# Antibody Fv variants against an SMI1/KNR4 family protein

Target, an SMI1/KNR4 family protein from Myxococcota: MTSDTIELVERVRRRLSASESQCQIAGPVAEAAISAAEEALGCTFPPSYRTFLRTFGGIAIPHHLGVVHDFVGVAAEPEGANIGSDQVRSVTDVVHRTLRARTERKLAEHLVVVGIGAEQQEWFCLDVSQPLSNGEYPVLLFDTRDNALDQQFYDDFGQMLEEVMGFVADSLDQPLD

Starting Fv (heavy chain H: and light chain L:, each numbered sequentially): VH: QVQLQESGPGLVKPSETLSLTCTVSGFSVRGRSWHWVRQAPGKGLEWLGVIEDSLNPHYNTPFTSRLTISVDTSKNQFSLKLSSVTAADTAVYYCAREPLKELSHWGQGTLVTVSS VL: EIVLTQSPDFQSVTPKEKVTITCRASQSVGRMLHWYQQKPDQSPKLLIKHAAYLVSGIPSRFSGSGSGTDFTLTINSLEAEDAATYYCQQYYELPWTFGQGTKLEIK

Folding the sequences together gives this model.
Amino acid sequence: MTSDTIELVERVRRRLSASESQCQIAGPVAEAAISAAEEALGCTFPPSYRTFLRTFGGIAIPHHLGVVHDFVGVAAEPEGANIGSDQVRSVTDVVHRTLRARTERKLAEHLVVVGIGAEQQEWFCLDVSQPLSNGEYPVLLFDTRDNALDQQFYDDFGQMLEEVMGFVADSLDQPLD
Amino acid sequence: QVQLQESGPGLVKPSETLSLTCTVSGFSVRGRSWHWVRQAPGKGLEWLGVIEDSLNPHYNTPFTSRLTISVDTSKNQFSLKLSSVTAADTAVYYCAREPLKELSHWGQGTLVTVSS
Amino acid sequence: EIVLTQSPDFQSVTPKEKVTITCRASQSVGRMLHWYQQKPDQSPKLLIKHAAYLVSGIPSRFSGSGSGTDFTLTINSLEAEDAATYYCQQYYELPWTFGQGTKLEIK
């Protein structure tokens, strides 16, 4: 995940603040909380997702603006933390969300839910069974309407964040009628 | 693996209705947007229309009075009907799946010839 | 509706050379533009999405750039298998539109 991607997210946040819509950012996550989430899920997070956690922690945008509207991370302070709004909590629960999905929707053990789209019906999952040479994992779509795994949509989490926010930024630059 | 296969008559008489079906396998036809694109022999790609996951159709301007795109969830298919065809409608017709604003999966295409 | 104009319509090219194809939109489309490759008797294949992002499995000799109204597809060191017709396509608004195509042939 690049400095250009960080600037892109901040640009989207500023543009949304100028309207009645909002971009929620949970806040940077300490290494200890990242490691605890990895242990709970039985995997090592890829570099782009770890950078996302250390930079943003979790991101929510209005559901109609992006094909992914929740980028799900880890709570900044897992114990005694002031987590903020319910929407912020809904994007810092990667462990809870993934484990619940495995129980309730038979999500495979090697999938980690890191993104939500289509009014919470499309889940974007890291496939930790397919490590790339750079330590990244592909992002696959899990469709909750059929509980079915779709194709790979992104090469890694960093690409997903950059492409989705780029699309949102371009949409916000469109002139009004 | 998502696969799309067009089927229907290869020959249609002028003034009749061109009717094609796209059979989807490896993924549900529900919850995605499905497109039809055509290509006259030796010509470029022409976008015909889409049926969205909400089941709202949108048609390219020249086709608004003649084109119908519909979904049959029980057969996992979507279809195209183009009424009042002429020789200008002779083309290879492709069905395509849109996830996330991309036409990432295409059928093989089927040639439809409009001739007396 | 948005008209996309490609240049050139046709180009005869030598292997290993750099090829540049342009697409101009009649109004700004941001970066909401895709490139497709279509080999003879085959379906189109998505090549580059959102102006610049290479689709998984596409060789790195392909690249895209541009925003607004002017877009470029570049092939750095053409291979014989790259002989095809290339289309730009905007998804900024419905109806989606394609450029008229650029056909590349090997000399």
């Amino acid at each position: 995940m690049t400095s250009d991607t960080i600037e892109l997210v901040e640009r989207v946040r500023r543009r949304l603040s100028a309207s009645e819509s909002q971009c929620q950012i949970a806040g940077p996550v300490a290494e200890a909380a990242i490691s605890a989430a990895e242990e709970a899920l039985g995997c090592t997070f890829p570099p782009s997702y770890r950078t996302f956690l250390r930079t943003f922690g979790g991101i929510a945008i209005p559901h109609h603006l992006g094909v992914v509207h929740d980028f799900v991370g880890v709570a900044a302070e897992p114990e005694g933390a002031n987590i903020g709004s319910d929407q912020v909590r809904s994007v810092t629960d990667v462990v809870h969300r993934t484990l619940r999905a495995r129980t309730e929707r038979k999500l495979a053990e090697h999938l980690v839910v890191v993104g939500i789209g289509a009014e919470q019906q499309e889940w974007f999952c890291l496939d930790v069974s397919q490590p790339l040479s750079n330590g990244e994992y592909p992002v696959l779509l899990f469709d909750t309407r059929d509980n079915a795994l779709d194709q790979q949509f992104y090469d890694d989490f960093g690409q997903m964040l950059e492409e989705v926010m780029g699309f949102v930024a371009d949409s916000l630059d469109q002139p009004l009628d | 693996q998502v696969q799309l296969q067009e089927s229907g008559p290869g020959l249609v008489k002028p003034s009749e209705t061109l009717s094609l079906t796209c059979t989807v396998s490896g993924f549900s036809v529900r919850g995605r947007s499905w497109h039809w694109v055509r290509q006259a022999p030796g010509k470029g790609l022409e976008w015909l229309g889409v049926i969205e996951d909400s089941l709202n159709p949108h048609y390219n301007t020249p086709f608004t009075s003649r084109l119908t795109i519909s979904v049959d969830t029980s057969k996992n298919q979507f279809s195209l009907k183009l009424s009042s065809v002429t020789a200008a409608d002779t083309a290879v017709y492709y069905c395509a799946r849109e996830p996330l604003k991309e036409l990432s999966h295409w059928g093989q295409g089927t040639l439809v010839t409009v001739s007396s | 509706e948005i008209v996309l104009t490609q240049s050139p319509d046709f180009q005869s090219v030598t292997p290993k050379e750099k090829v540049t194809i342009t697409c101009r939109a009649s109004q700004s489309v941001g970066r909401m533009l895709h490139w497709y490759q279509q080999k003879p008797d085959q379906s189109p294949k998505l090549l580059i999405k959102h102006a610049a992002y290479l689709v998984s499995g596409i060789p790195s000799r392909f690249s895209g750039s541009g925003s607004g109204t002017d877009f470029t597809l570049t092939i750095n060191s053409l291979e014989a298998e790259d002989a095809a017709t290339y289309y730009c396509q905007q998804y900024y608004e419905l109806p989606w539109t394609f450029g008229q195509g650029t056909k590349l042939e090997i000399k």

All structures and binding effects here are computed, not measured, and however plausible they remain predictions.

## 1. H:G31A + H:L100Y

In the starting design, H:G31 in CDR-H1 makes a backbone hydrogen bond to target R145, while H:L100 in CDR-H3 rests against target V67, F124, F153 and Y154. This mutant is annotated as probably a far worse binder than the start.

No reliable bound structure emerges. An added methyl could strain the glycine's backbone, or a tyrosine hydroxyl could suit the hydrophobic patch poorly, but the two effects cannot be separated.

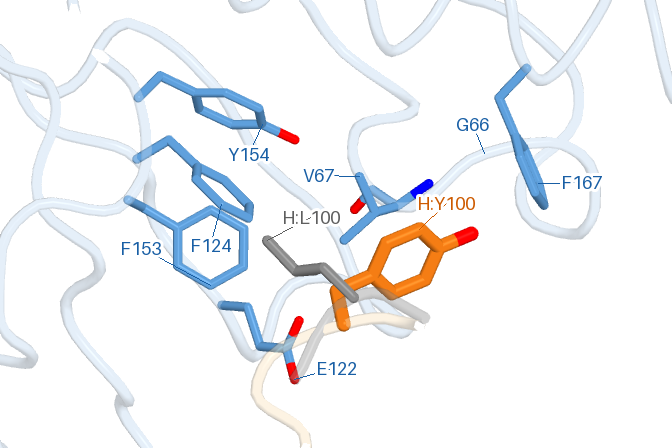
H:L100Y, with the old side chain gray, the new one orange, and target residues including V67, F124 and F153 blue. Throughout, dashed lines are the polar contacts of just the one model drawn; a bond that most other predictions lack is treated as absent in the text.

## 2. H:L100F

The same leucine, lying on target V67, F124, F153 and Y154, becomes phenylalanine. According to the prediction, this mutant binds better than the start, and the edit is carried forward.

The ring meets target G66, V67 and F167, and L:L54 gains a backbone hydrogen bond to target Q159. A larger, still nonpolar side chain seems able to reach another part of the hydrophobic surface.

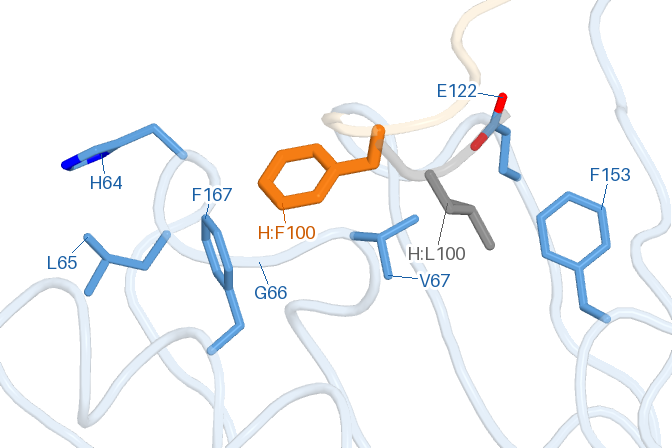
H:L100F with target G66, V67, F153 and F167.

## 3. H:G31R

Arginine replaces the glycine whose backbone bonds to target R145. Evaluated against the best design so far, the edit receives an unfavorable prediction for binding.

H:R31 forms a salt bridge with target D143, but H:F27 loses its contact with that aspartate. The L:L54 hydrogen bond also goes, and L:R31 ends up near the like charge of target R11. The new ion pair apparently fails to repay these disturbances.

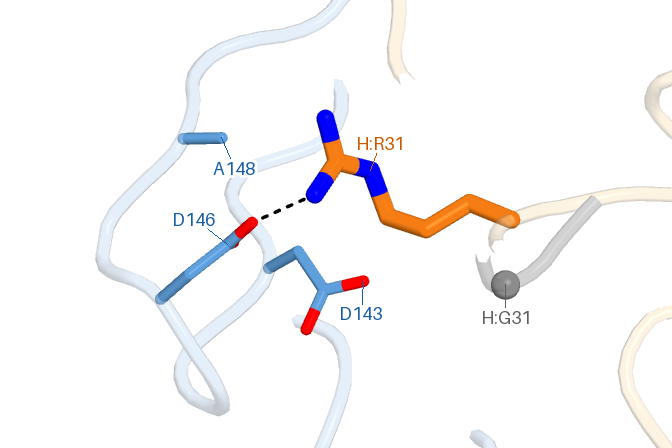
H:G31R near target D143, D146 and A148, with the old binder laid onto the new pose.

## 4. L:Y91L

L:Y91 in CDR-L3 leans on target F167. Should it become leucine, recognition is expected to deteriorate relative to the best design so far.

Leucine still touches target F167, while the bond between L:L54 and target Q159 is lost. An aromatic ring may fit the phenylalanine better, although the contacts say little about why.

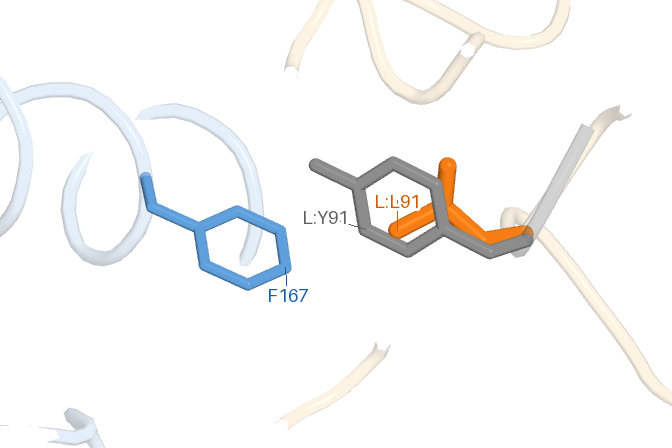
L:Y91L beside target F167.

## 5. H:R32W + L:Y53E

H:R32 in CDR-H1 pairs with target D143, close to the like charge of target R145. L:Y53 in CDR-L2 lies against E162 and E163 on a target helix. For this mutant, predicted affinity falls sharply relative to the best design so far.

The Fv cannot be placed with confidence. One edit removes a salt bridge and the other puts a negative charge beside two glutamates, so either could be responsible.

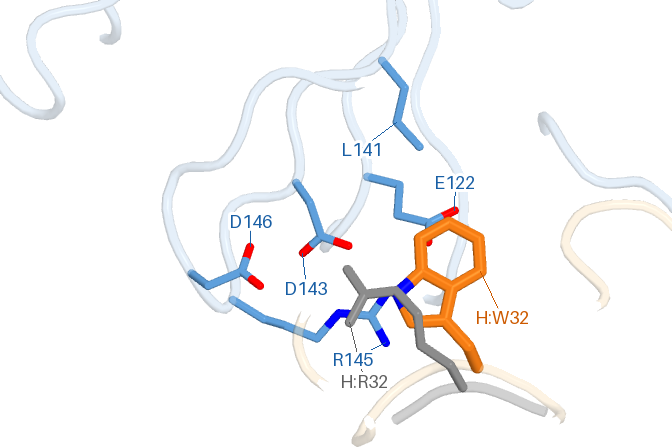
H:R32W laid onto the earlier design's pose, with target E122, D143, R145 and D146.

## 6. L:Y53L

Here only the tyrosine covering target E162 and E163 changes. The mutant's computed classification is strongly affinity-reducing compared with the best design so far.

There is no dependable complex to inspect. Leucine adds no charge, which suggests that the tyrosine itself matters, perhaps because its flat ring and polar tip suit the glutamate side chains.

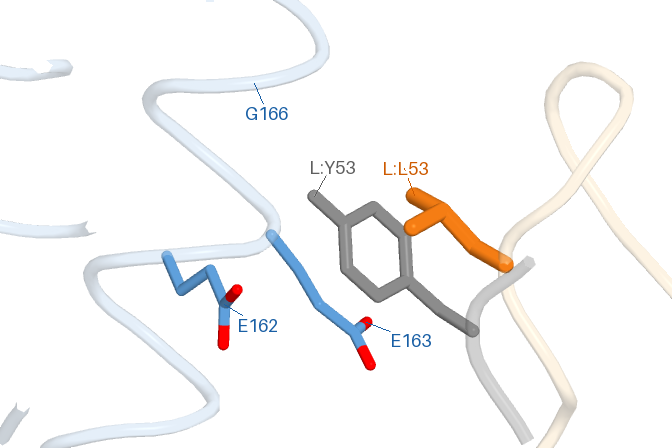
L:Y53L with target E162, E163 and G166.

## 7. H:F27K + L:H50N

H:F27 in CDR-H1 contacts target D143 and D150. L:H50 in CDR-L2 touches target F167 and D170 and hydrogen-bonds to the latter. The prediction marks this mutant as probably a worse binder than the best design so far.

H:K27 forms a salt bridge with target D146 and stays against D150, whereas L:N50 only grazes target E163. H:R32 gains a salt bridge to target D150 and L:K49 bonds to the backbone of target F153, but the L:L54 bond disappears. Lost ring contacts may outweigh the polar gains, though neither edit is tested alone.

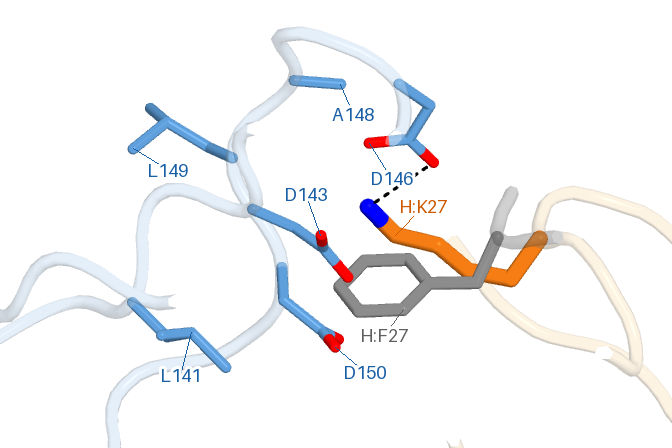
H:F27K with target D143, D146 and D150.

## 8. H:R32I

Isoleucine replaces the arginine that pairs with target D143 near R145. According to the prediction, this mutant binds far worse than the best design so far.

No convincing binding mode is found. Isoleucine would relieve any repulsion from target R145, but it offers nothing to the surrounding carboxylates. A long, positive side chain therefore appears important here.

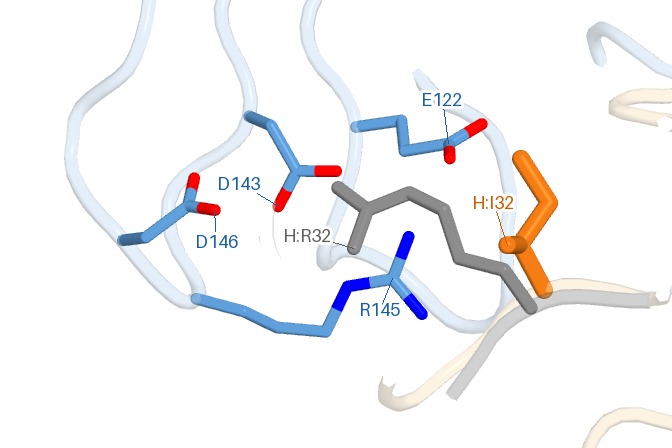
H:R32I laid onto the earlier design's pose, among target E122, D143, R145 and D146.

## 9. H:R30W + L:Y53K

H:R30 in CDR-H1 only brushes target R145, while L:Y53 sits on target E162 and E163. The pair is evaluated against the best design so far, and the computed call is highly unfavorable.

The bound arrangement is uncertain. Lysine might look like a natural partner for two glutamates, yet every mutant lacking L:Y53 fares badly. Loss of the ring is a plausible cause, although H:R30W may contribute.

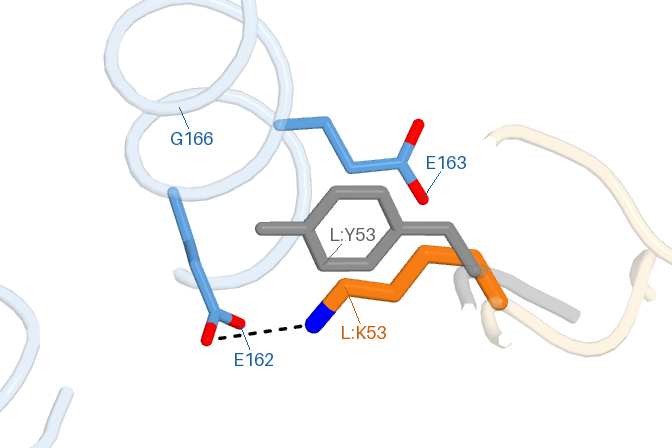
L:Y53K beside target E162, E163 and G166.

## 10. L:R31N

L:R31 in CDR-L1 lies against target D170. Should asparagine take its place, recognition is predicted to drop far below that of the best design so far.

The mutant yields no trustworthy pose. A short polar side chain may fail to provide the packing that arginine's aliphatic stem offers this target helix, but there are no new contacts to confirm that.

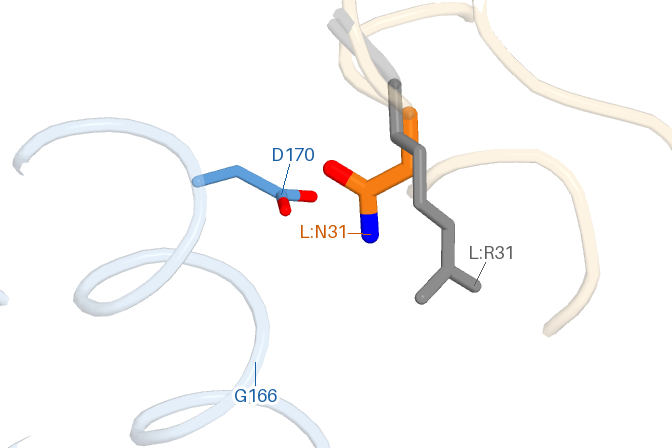
L:R31N with target G166 and D170.

## 11. L:S56L

L:S56 in CDR-L2 touches target Q152 and hydrogen-bonds to both Q152 and D155. For the leucine mutant, modelled affinity falls relative to the best design so far.

Leucine keeps the contact with target Q152 but makes neither hydrogen bond. H:F27 also parts from target D143, and L:L54 from target Q159. This polar spot seems to prefer a small hydroxyl to hydrophobic bulk.

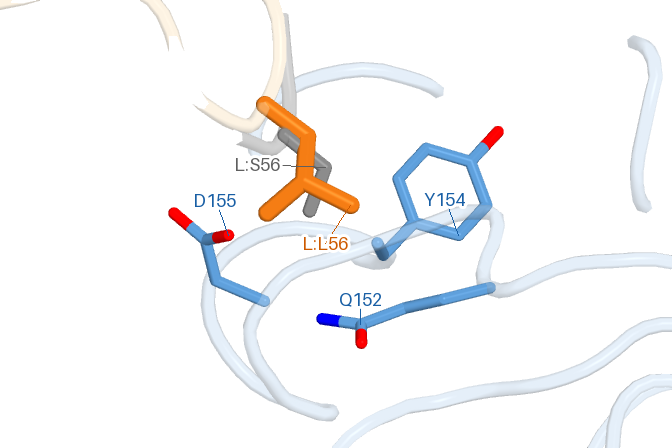
L:S56L with target Q152, Y154 and D155.

## 12. L:R31Y + L:Y92T

L:R31 contacts target D170, and L:Y92 in CDR-L3 rests on target Q174. Against the best design so far, the prediction classifies this mutant as strongly affinity-reducing.

No well-defined complex results. Tyrosine may fit poorly against the target helix, or threonine may be too short to reach target Q174. Their shares of the loss are unknown.

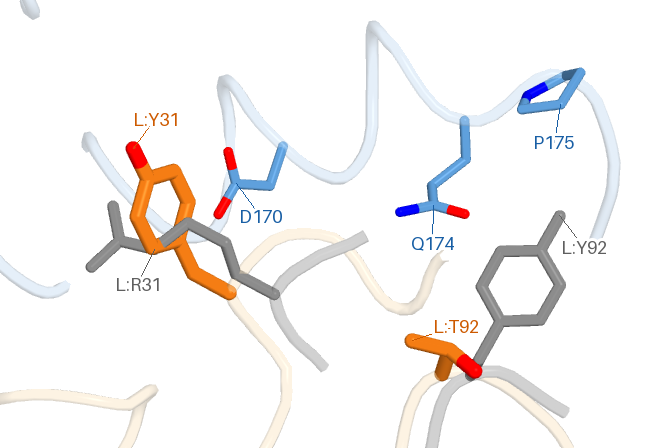
L:R31Y + L:Y92T with target D170, Q174 and P175.

## 13. H:F100K

Lysine replaces the CDR-H3 phenylalanine that meets target G66, V67 and F167. The computed annotation is that this mutant probably binds far worse than the best design so far.

Its position on the target is unresolved. Burying a charge on a largely nonpolar surface is costly, which likely explains why leucine and phenylalanine suit this position and lysine does not.

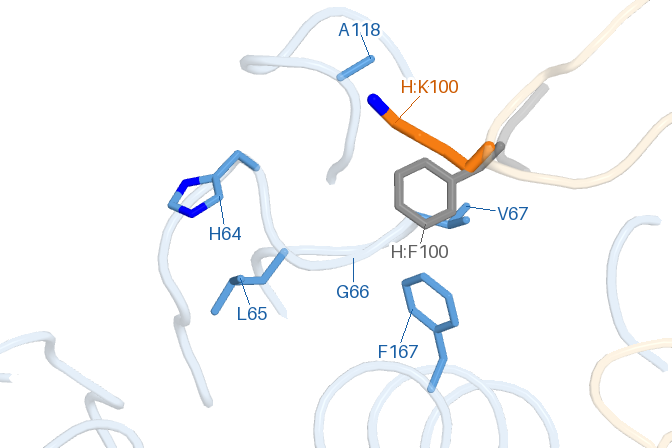
H:F100K with target G66, V67 and F167.

## 14. H:P99L

H:P99 in CDR-H3 touches target F153. According to the prediction, the leucine mutant binds far better than the best design so far, and it is carried forward.

H:L99 keeps target F153 and also reaches L141. The neighboring H:F100 leaves target G66 and F167 and gains E122, while H:K101 also leaves F167. In CDR-H1, H:F27 now touches target D146 and H:R32 forms a salt bridge with it. Leucine probably fills hydrophobic space that proline leaves open, and a freer backbone may help the loop settle.

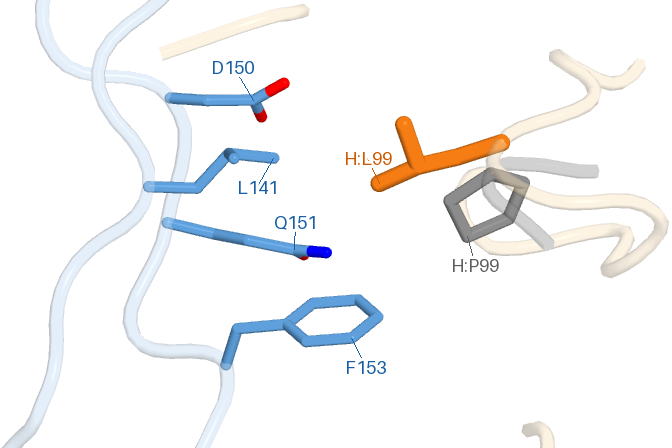
H:P99L with target L141, D150, Q151 and F153.

## 15. H:H105A

H:H105 in CDR-H3 lies against target Q151 and hydrogen-bonds to it. When alanine is evaluated against the best design so far, the predicted effect on binding is unfavorable.

Alanine makes no lasting target contact. CDR-H1 also rearranges: H:R32 trades target D146 for E122 and D150, H:R30 pairs with D146, and H:F27 and H:S28 lose their contacts with it. The extra salt bridges apparently do not make up for the missing hydrogen bonds.

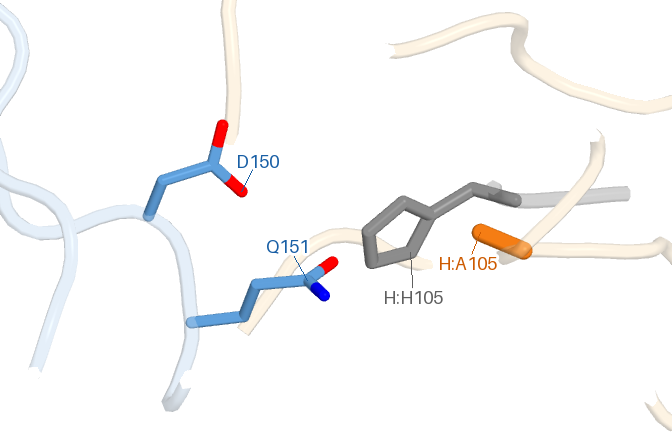
H:H105A beside target D150 and Q151.

## 16. H:F100L + L:R31P

H:F100 now sits among target V67, E122, F124 and F153, while L:R31 touches target D170 and forms a salt bridge with it. Should both edits be made, recognition is predicted to improve over the best design so far, so both are kept.

The restored H:L100 contacts the same four residues. L:P31 gives up the salt bridge and fits against target F167, D170 and S171. H:E102 gains contact with target F153, and L:M32 with target F167. Meanwhile, L:Y53 loses two hydrogen bonds to the target backbone, and H:H105 retains only its hydrogen bond to target Q151. Broader packing on the helix around target F167 may explain the gain, but neither edit can be credited alone.

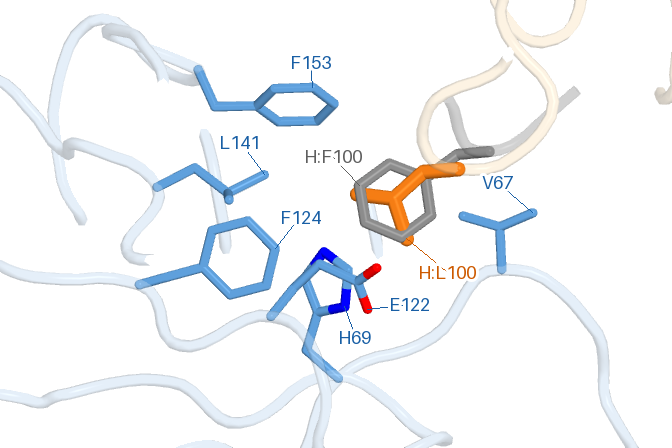
H:F100L with target V67, E122, F124 and F153.

## The best design and what the target wants

The best design overall differs from the start by H:P99L + L:R31P. It is predicted to bind far better, with a confidently modelled interface.

Its sequence: VH: QVQLQESGPGLVKPSETLSLTCTVSGFSVRGRSWHWVRQAPGKGLEWLGVIEDSLNPHYNTPFTSRLTISVDTSKNQFSLKLSSVTAADTAVYYCARELLKELSHWGQGTLVTVSS VL: EIVLTQSPDFQSVTPKEKVTITCRASQSVGPMLHWYQQKPDQSPKLLIKHAAYLVSGIPSRFSGSGSGTDFTLTINSLEAEDAATYYCQQYYELPWTFGQGTKLEIK

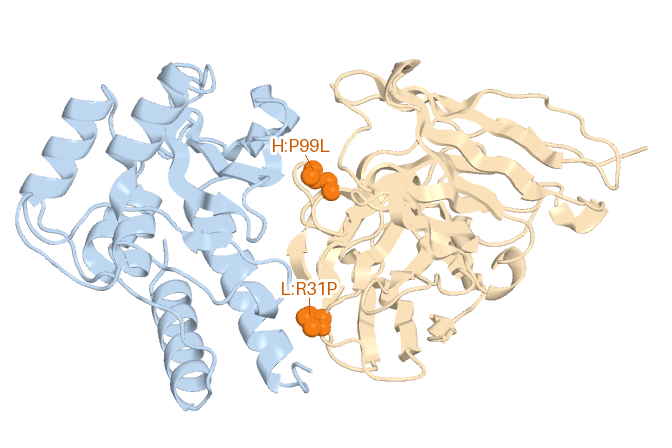
The whole final complex, with the target pale blue, the binder pale orange and the side chains that differ from the start as orange spheres.

The predictions favor a nonpolar CDR-H3 tip on target V67, F124, L141 and F153. Leucine is preferred to proline at H:99. H:100 accepts leucine or phenylalanine, with their order possibly depending on the other edits, while lysine is strongly disfavored and tyrosine is suspect.

Around that core, they favor H:R32 facing target D143 and D146, and hydrogen-bonding side chains at H:105 and L:56 for target Q151 and D155. Glycine is best kept at H:31. The salt bridges from H:R97 to target D150 and from L:K49 to target E163 appear in both the starting and final designs, though no mutant tests them.

Along the target helix bearing E163, F167 and D170, the predictions favor close packing from the light chain: tyrosines at L:53 and L:91, probably histidine at L:50, and proline or arginine rather than asparagine at L:31. Although the site is acidic, no mutant that introduces a lysine or arginine is predicted to bind better, so existing packing is best not traded for added positive charge.